The target was shikimate kinase from Propionibacteriales.

Target sequence: MGLVYLTGSSGVGKTTVGGELRRRGYLVYDVDGLARWFHNVSGVEVSMPAERDDAWFADYTYRLPVETVRRIAQEVGDGVGFVCGTVGNDGEIWELFDAVVSLSVDAGTLRRRLVGRAGAFGSSGDELERVLAWHARVDVDNAGYGAVLVDATGPVAEVADAVERIAVSC

Starting binder sequence: SEERAERLFFRLMELFEEHREAIRPVRGFPSAFLDLYFRVMSGDELPDSAVSILRRGISRLDPETAQEARELLRGILEAAR

Predicted complex (target, then binder):
Amino acid sequence: MGLVYLTGSSGVGKTTVGGELRRRGYLVYDVDGLARWFHNVSGVEVSMPAERDDAWFADYTYRLPVETVRRIAQEVGDGVGFVCGTVGNDGEIWELFDAVVSLSVDAGTLRRRLVGRAGAFGSSGDELERVLAWHARVDVDNAGYGAVLVDATGPVAEVADAVERIAVSC
Amino acid sequence: SEERAERLFFRLMELFEEHREAIRPVRGFPSAFLDLYFRVMSGDELPDSAVSILRRGISRLDPETAQEARELLRGILEAAR
Repeated sequence: MGLVYLTGSSGVGKTTVGGELRRRGYLVYDVDGLARWFHNVSGVEVSMPAERDDAWFADYTYRLPVETVRRIAQEVGDGVGFVCGTVGNDGEIWELFDAVVSLSVDAGTLRRRLVGRAGAFGSSGDELERVLAWHARVDVDNAGYGAVLVDATGPVAEVADAVERIAVSC
Repeated sequence: SEERAERLFFRLMELFEEHREAIRPVRGFPSAFLDLYFRVMSGDELPDSAVSILRRGISRLDPETAQEARELLRGILEAAR
């Protein structure tokens, strides 16, 4: 039984899979309801201003506080829970979870989505291949950091089954 | 314009590929950059967390390269509005 961090790029279905896990009765926490902005040097928490420029983003980071992860672990207790999203301090928090799951979409499905969205106009085949190579590196890097890759291509219930199996085996 | 955002995106990609080792410790950077691509090509929302992650990766570059990366990123975001 464990606390799992469910992450991946924004288009891979984290919210949808998280919703299915919540419907199954698990505690599921969205980082966007919990993460806050902090000054990189002083550590002072701030509210995000209505207008933000490059200088602001250079000084402030979107972080999930370590104490928040520990509080969630206490709320989950012996059970199974999920924290879903991405934050600027991922390297600080991944080790606090019993498992990290990275949702991945296979290259063929991504290619079809990119061709359909772009209308097949204006994009060179070389540029598309560069994006696909970049996507493949995402999966390699996350696995190298210790994440378990889960294929997010199929129906949401099957993806949630795979994530659930990982979580209950912790 | 969309054409300008796209051109700048691939220039930024080349810069990040050349400096991959410096950026590697920032987990989530490759995913955040893919999110930027979807913003450029499809008008998808770019989460503020992705911008934060990109900035952290850029901050690991030497000052001259970091400035170039910041200018490219700014240009992409302006052109993709």

All structures and all changes in affinity described here, whether gains, losses or no change, were computed rather than measured.

## Trial 1: position 20

Predicted affinity rose with Arg20→Tyr in the binder's first helix. The arginine had lain against target Arg137, bringing like charges together. The tyrosine kept that contact, also packed against target Trp134 and formed a hydrogen bond with target Asp141. Relief of repulsion and added aromatic packing probably outweighed the salt bridges lost by binder Arg24 and Arg27. The substitution was carried forward.

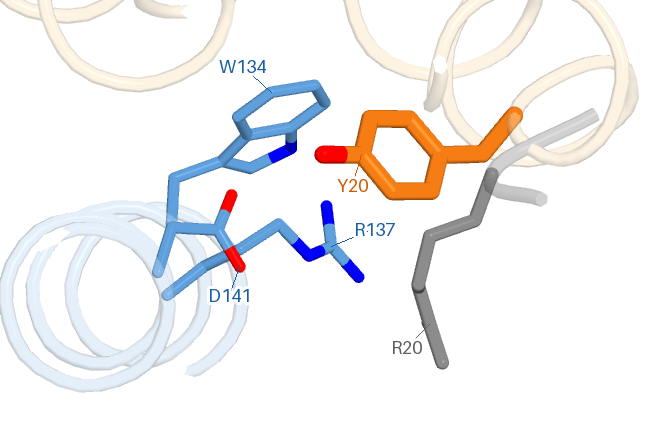
Arg20→Tyr beside target Trp134, Arg137 and Asp141, with the old side chain in gray, the new one in orange and target residues in blue. Here and below, any dashes link polar atoms that lie close in one sampled model; a bond that most other predictions lack is treated as absent in the text.

## Trial 2: position 37

Tyr37→Gly, in the binder's second helix, was expected to reduce affinity and was discarded. The tyrosine had rested on target Leu114 and Val131, whereas glycine made no stable contact. Removing the ring probably left this hydrophobic patch uncovered, and glycine can also destabilize a helix.

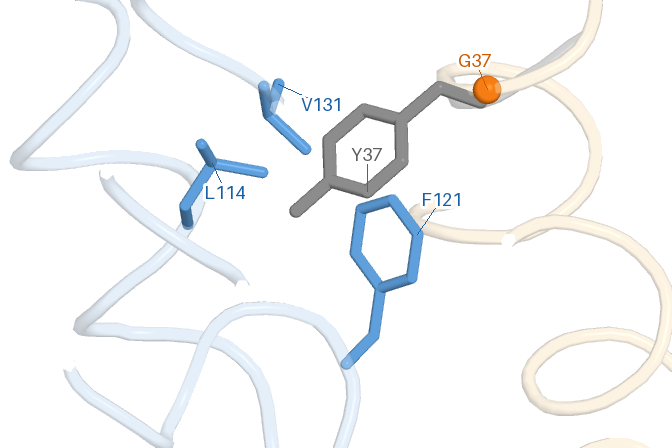
Tyr37→Gly with target Leu114, Phe121 and Val131.

## Trial 3: positions 48 and 53

Together, Asp48→Glu and Ile53→Lys in the third helix left predicted affinity essentially unchanged. Binder position 48 exchanged packing on target Trp37 for packing on target Met48 and a salt bridge with target Arg52. Ile53 had only grazed target Val87 and Gly88, whereas lysine hydrogen-bonded to the Val87 backbone and paired with target Asp90. Binder Arg56 and Arg74 lost polar contacts, possibly offsetting these gains. The pair was not kept.

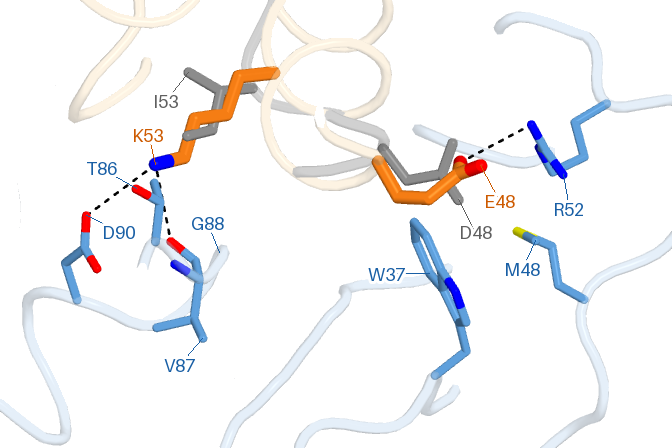
Asp48→Glu and Ile53→Lys with target Trp37, Met48, Arg52, Val87 and Asp90.

## Trial 4: positions 6 and 56

Glu6→Val combined with Arg56→Tyr had no clear effect on predicted affinity. In the first helix, Glu6 had packed against target Phe121, while valine only brushed target Glu127. In the third, a hydrogen bond from Arg56 to the backbone of target Gly88 gave way to tyrosine packing on target Asn40. The individual effects could not be separated, and neither substitution was retained.

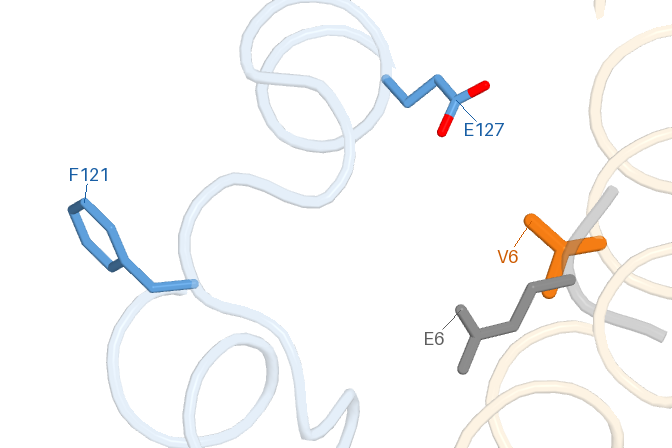
Glu6→Val with target Phe121 and Glu127.

## Trial 5: position 49

Predicted affinity stayed about level with Ser49→Gly in the third helix. Serine had packed against target Tyr62, and glycine made only marginal contact with Tyr62 and the target loop from Thr86 to Gly88. The serine side chain thus appeared to contribute little, though it remained in the best design so far.

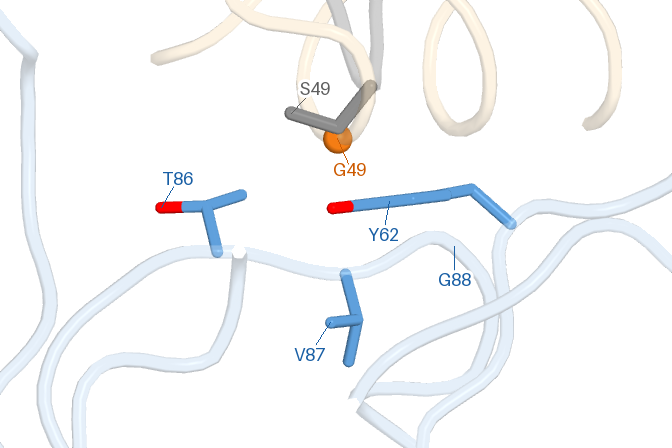
Ser49→Gly with target Tyr62, Thr86, Val87 and Gly88.

## Trial 6: positions 30 and 56

With Pro30→Lys and Arg56→Leu, predicted affinity fell. Like the proline in the second helix, Lys30 packed against target Trp134, Arg137 and Val138, and it added a backbone hydrogen bond with Trp134. Leu56 touched target Gly88 but could not reproduce the arginine's hydrogen bond to it. That loss, a new positive charge near Arg137 or the removal of a rigid proline could each have contributed. Both substitutions were dropped.

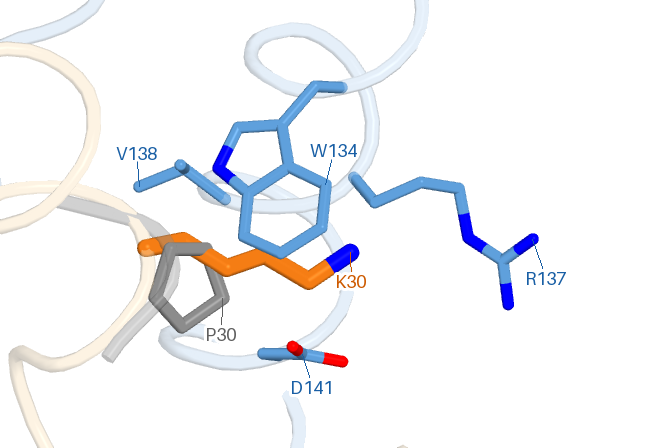
Pro30→Lys with target Trp134, Arg137, Val138 and Asp141.

## Trial 7: position 17

Glu17→Val in the first helix was neutral for predicted affinity and was not adopted. Valine preserved the packing on target Trp134 but gave up the glutamate's hydrogen bond to that residue and its salt bridge with target Arg130. These polar contacts may have been worth little, or were balanced by those that binder Arg24 regained with target Asp141 and Tyr145.

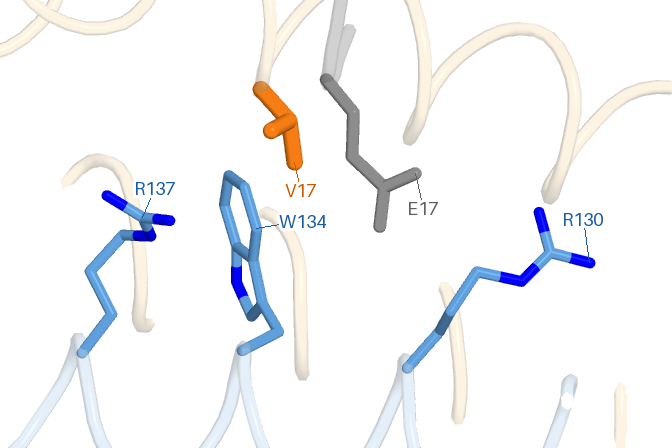
Glu17→Val with target Arg130, Trp134 and Arg137.

## Trial 8: position 55

Arg55→Tyr, in the third helix, was expected to enhance affinity. Arginine had packed against target Asp54 and Phe57 and formed a salt bridge with Asp54. Tyrosine gave up the bridge but kept the packing and extended it to target Ala58. A broad ring probably suited the nonpolar surface of Phe57 and Ala58 better than a flexible, charged chain. This variant, carrying Tyr20 and Tyr55, became the best design so far.

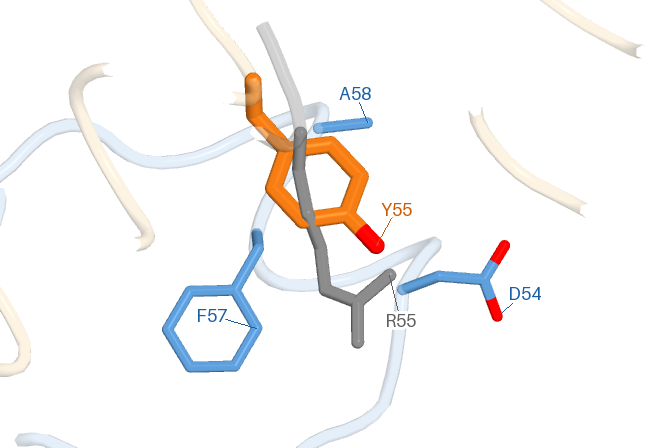
Arg55→Tyr with target Asp54, Phe57 and Ala58.

## Trial 9: position 55

Predicted affinity fell with Tyr55→Lys. Lysine restored a salt bridge with target Asp54 and still touched target Phe57, but lost the contact with target Ala58. Both basic residues had now fared worse than tyrosine, suggesting that aromatic packing mattered more here than charge pairing. Tyr55 was kept.

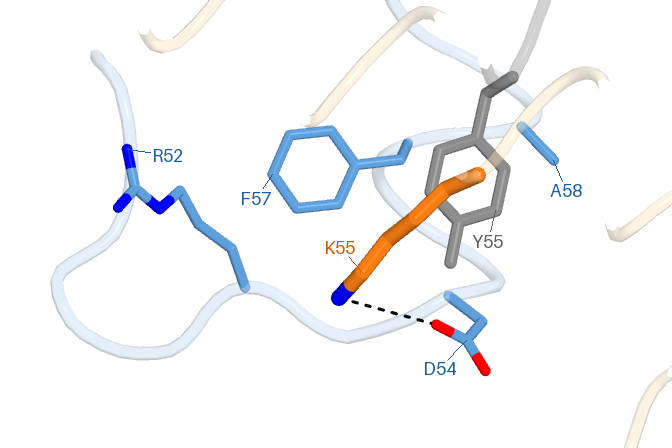
Tyr55→Lys with target Arg52, Asp54, Phe57 and Ala58.

## Trial 10: position 70

Arg70→Lys in the fourth helix made no appreciable difference to predicted affinity and was set aside. Arginine had only skimmed target Asp54 and Ala58, and lysine only skimmed Asp54. Little effect was consistent with a charge-preserving exchange at the edge of the interface.

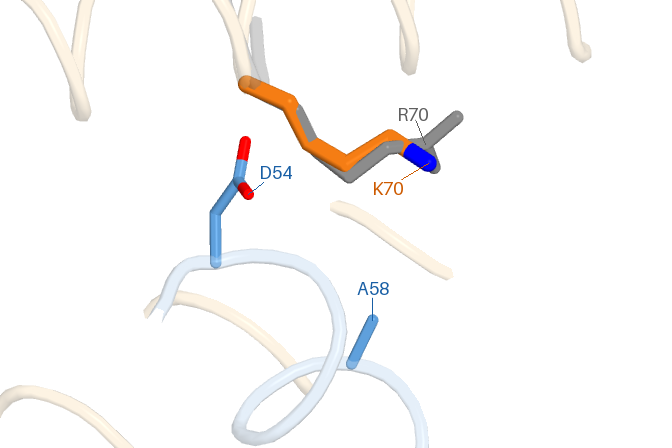
Arg70→Lys with target Asp54 and Ala58.

## Trial 11: positions 42 and 56

The pair Ser42→Ala and Arg56→Gln left predicted affinity much as it was. In the second helix, Ala42 still packed against target Arg117 but lacked the serine's hydrogen bond to it. Arg56 had by now been modelled against target Thr61, hydrogen-bonding to it and to the backbone of target Phe57 and Ala58. Glutamine bonded to the backbone of target Gly88 instead, which may have compensated. Neither substitution was carried forward.

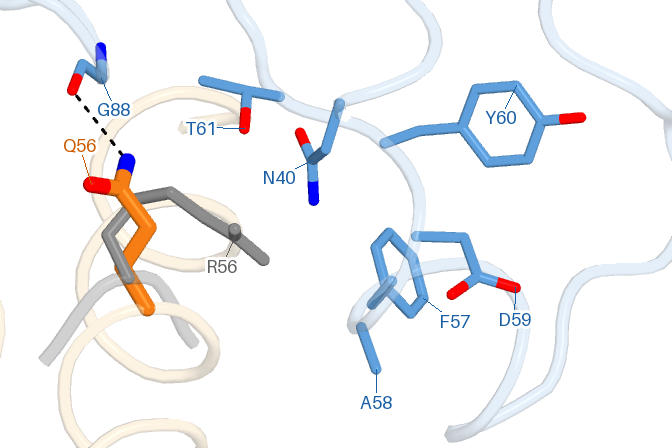
Arg56→Gln with target Phe57, Ala58, Thr61 and Gly88.

## Trial 12: position 29

Predicted affinity held steady with Phe29→Met in the second helix. Phenylalanine had packed against target Trp134, whereas methionine had no persistent target contact. Other binder residues also covered that tryptophan, which may explain why the loss was tolerated. The best design so far kept Phe29.

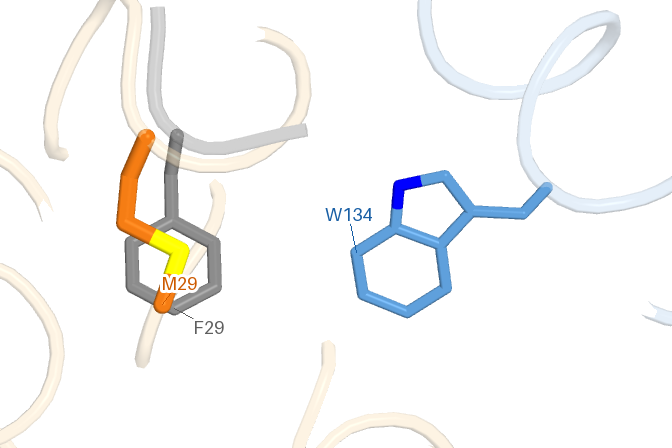
Phe29→Met with target Trp134.

## Trial 13: positions 31 and 74

No clear shift in predicted affinity followed Ser31→Glu and Arg74→Lys, and the pair was not retained. In the second helix, Ser31 had touched target Ser9; glutamate also reached target Gly8 and Val138 and hydrogen-bonded to target Asn142. In the fourth helix, the salt bridge from Arg74 to target Asp54 dwindled to a faint contact with lysine. The gain and loss may have cancelled, or both may have been minor.

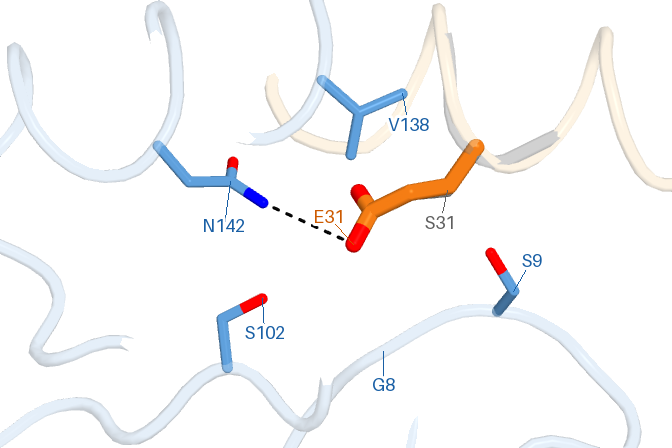
Ser31→Glu with target Gly8, Ser9, Val138 and Asn142.

## Trial 14: positions 49 and 56

Ser49→Leu together with Arg56→Phe was expected to reduce affinity. Leu49 packed against target Tyr62 and Thr86 but lost the serine's hydrogen bond to Thr86. Phe56 stayed against target Thr61 without the arginine's hydrogen bonds to Thr61 and the nearby backbone. Binder Asp35 also lost contacts with target Ser10. Leaving polar target groups unpaired was a plausible cause, although neither substitution could be singled out. Both were discarded.

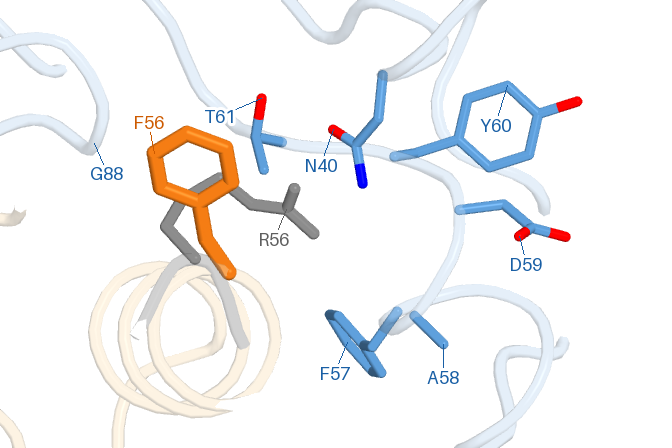
Arg56→Phe with target Phe57, Ala58, Thr61 and Gly88.

## Trial 15: positions 35 and 42

Predicted affinity was about the same after Asp35→Pro and Ser42→Lys in the second helix. Proline still packed against target Ser10 but lost the aspartate's hydrogen bond to its backbone. Lys42 abandoned the serine's contacts with target Arg117 and only grazed target Ala118. Packing shifted elsewhere, with binder Leu34 reaching target Leu114 and binder Phe38 leaving target Leu110, but the contacts did not clearly explain the tolerance. The pair was not adopted.

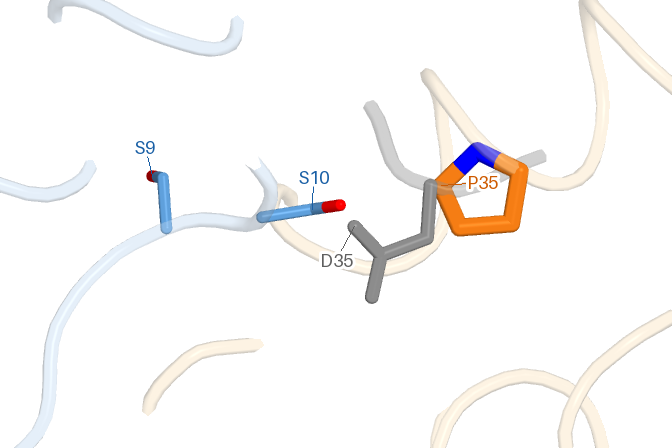
Asp35→Pro with target Ser9 and Ser10.

## Trial 16: position 33

Phe33→Leu in the second helix neither raised nor lowered predicted affinity noticeably. Both side chains packed against target Trp134, suggesting that a nonpolar residue sufficed here without an aromatic ring. Phe33 stayed in place.

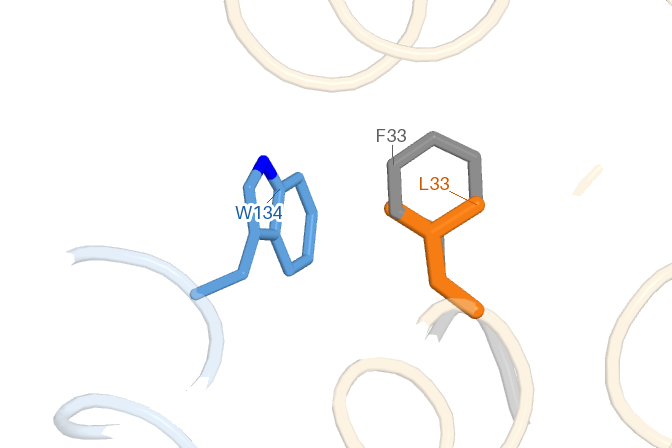
Phe33→Leu with target Trp134.

## Trial 17: positions 41 and 53

With Met41→Leu and Ile53→Lys, predicted affinity rose, and both substitutions were kept. In the second helix, Met41 had packed against target Gly122, whereas leucine lightly touched target Leu114. Ile53 had packed against target Val87. Lysine lay along target Thr86, hydrogen-bonded to it and to the Val87 backbone, and formed a salt bridge with target Asp90. These polar contacts offered a plausible explanation, but Lys53 had given no net gain alongside Glu48 in trial 3, so the credit belonged to the pair.

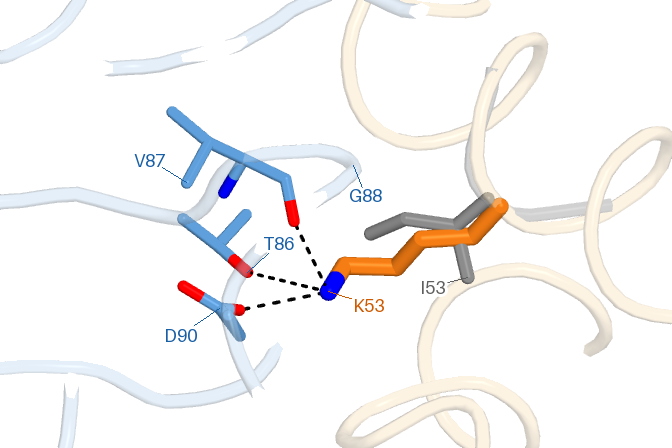
Ile53→Lys with target Thr86, Val87, Gly88 and Asp90.

## Final design and target preferences

The best design overall came from trial 17 and carried Arg20→Tyr, Met41→Leu, Ile53→Lys and Arg55→Tyr. Its predicted affinity was far above that of the starting design, and its interface was modelled with confidence.

Final binder sequence: SEERAERLFFRLMELFEEHYEAIRPVRGFPSAFLDLYFRVLSGDELPDSAVSKLYRGISRLDPETAQEARELLRGILEAAR

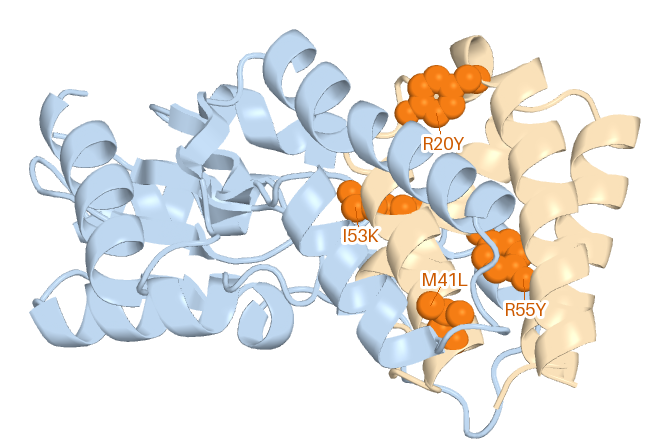
The whole final complex, with the target in pale blue, the binder in pale orange and the side chains that differ from the start as orange spheres.

The predictions favored nonpolar coverage of the target surface around Trp134, Val131 and Leu114, supplied by binder positions 10, 13, 16, 33, 34, 37 and 38. Within this region, they supported a large side chain at 37, while tolerating leucine at 33 and methionine at 29. They preferred tyrosine at binder position 20, where it packed against target Trp134 and Arg137 and hydrogen-bonded to target Asp141, and at 55, where it covered target Phe57 and Ala58.

Along the target's Thr86 to Asp90 segment, the models favored a long, positively charged hydrogen-bond donor at binder position 53, though only in combination with Leu41. Binder position 56 was tolerated as arginine, glutamine or tyrosine, all capable of hydrogen bonding. Variants with leucine or phenylalanine there had lower predicted affinity, but each carried a second substitution.

The predictions argued against removing the side chain at binder position 37, placing a positive charge at 20 beside target Arg137, and trading the ring at 55 for a salt bridge with target Asp54.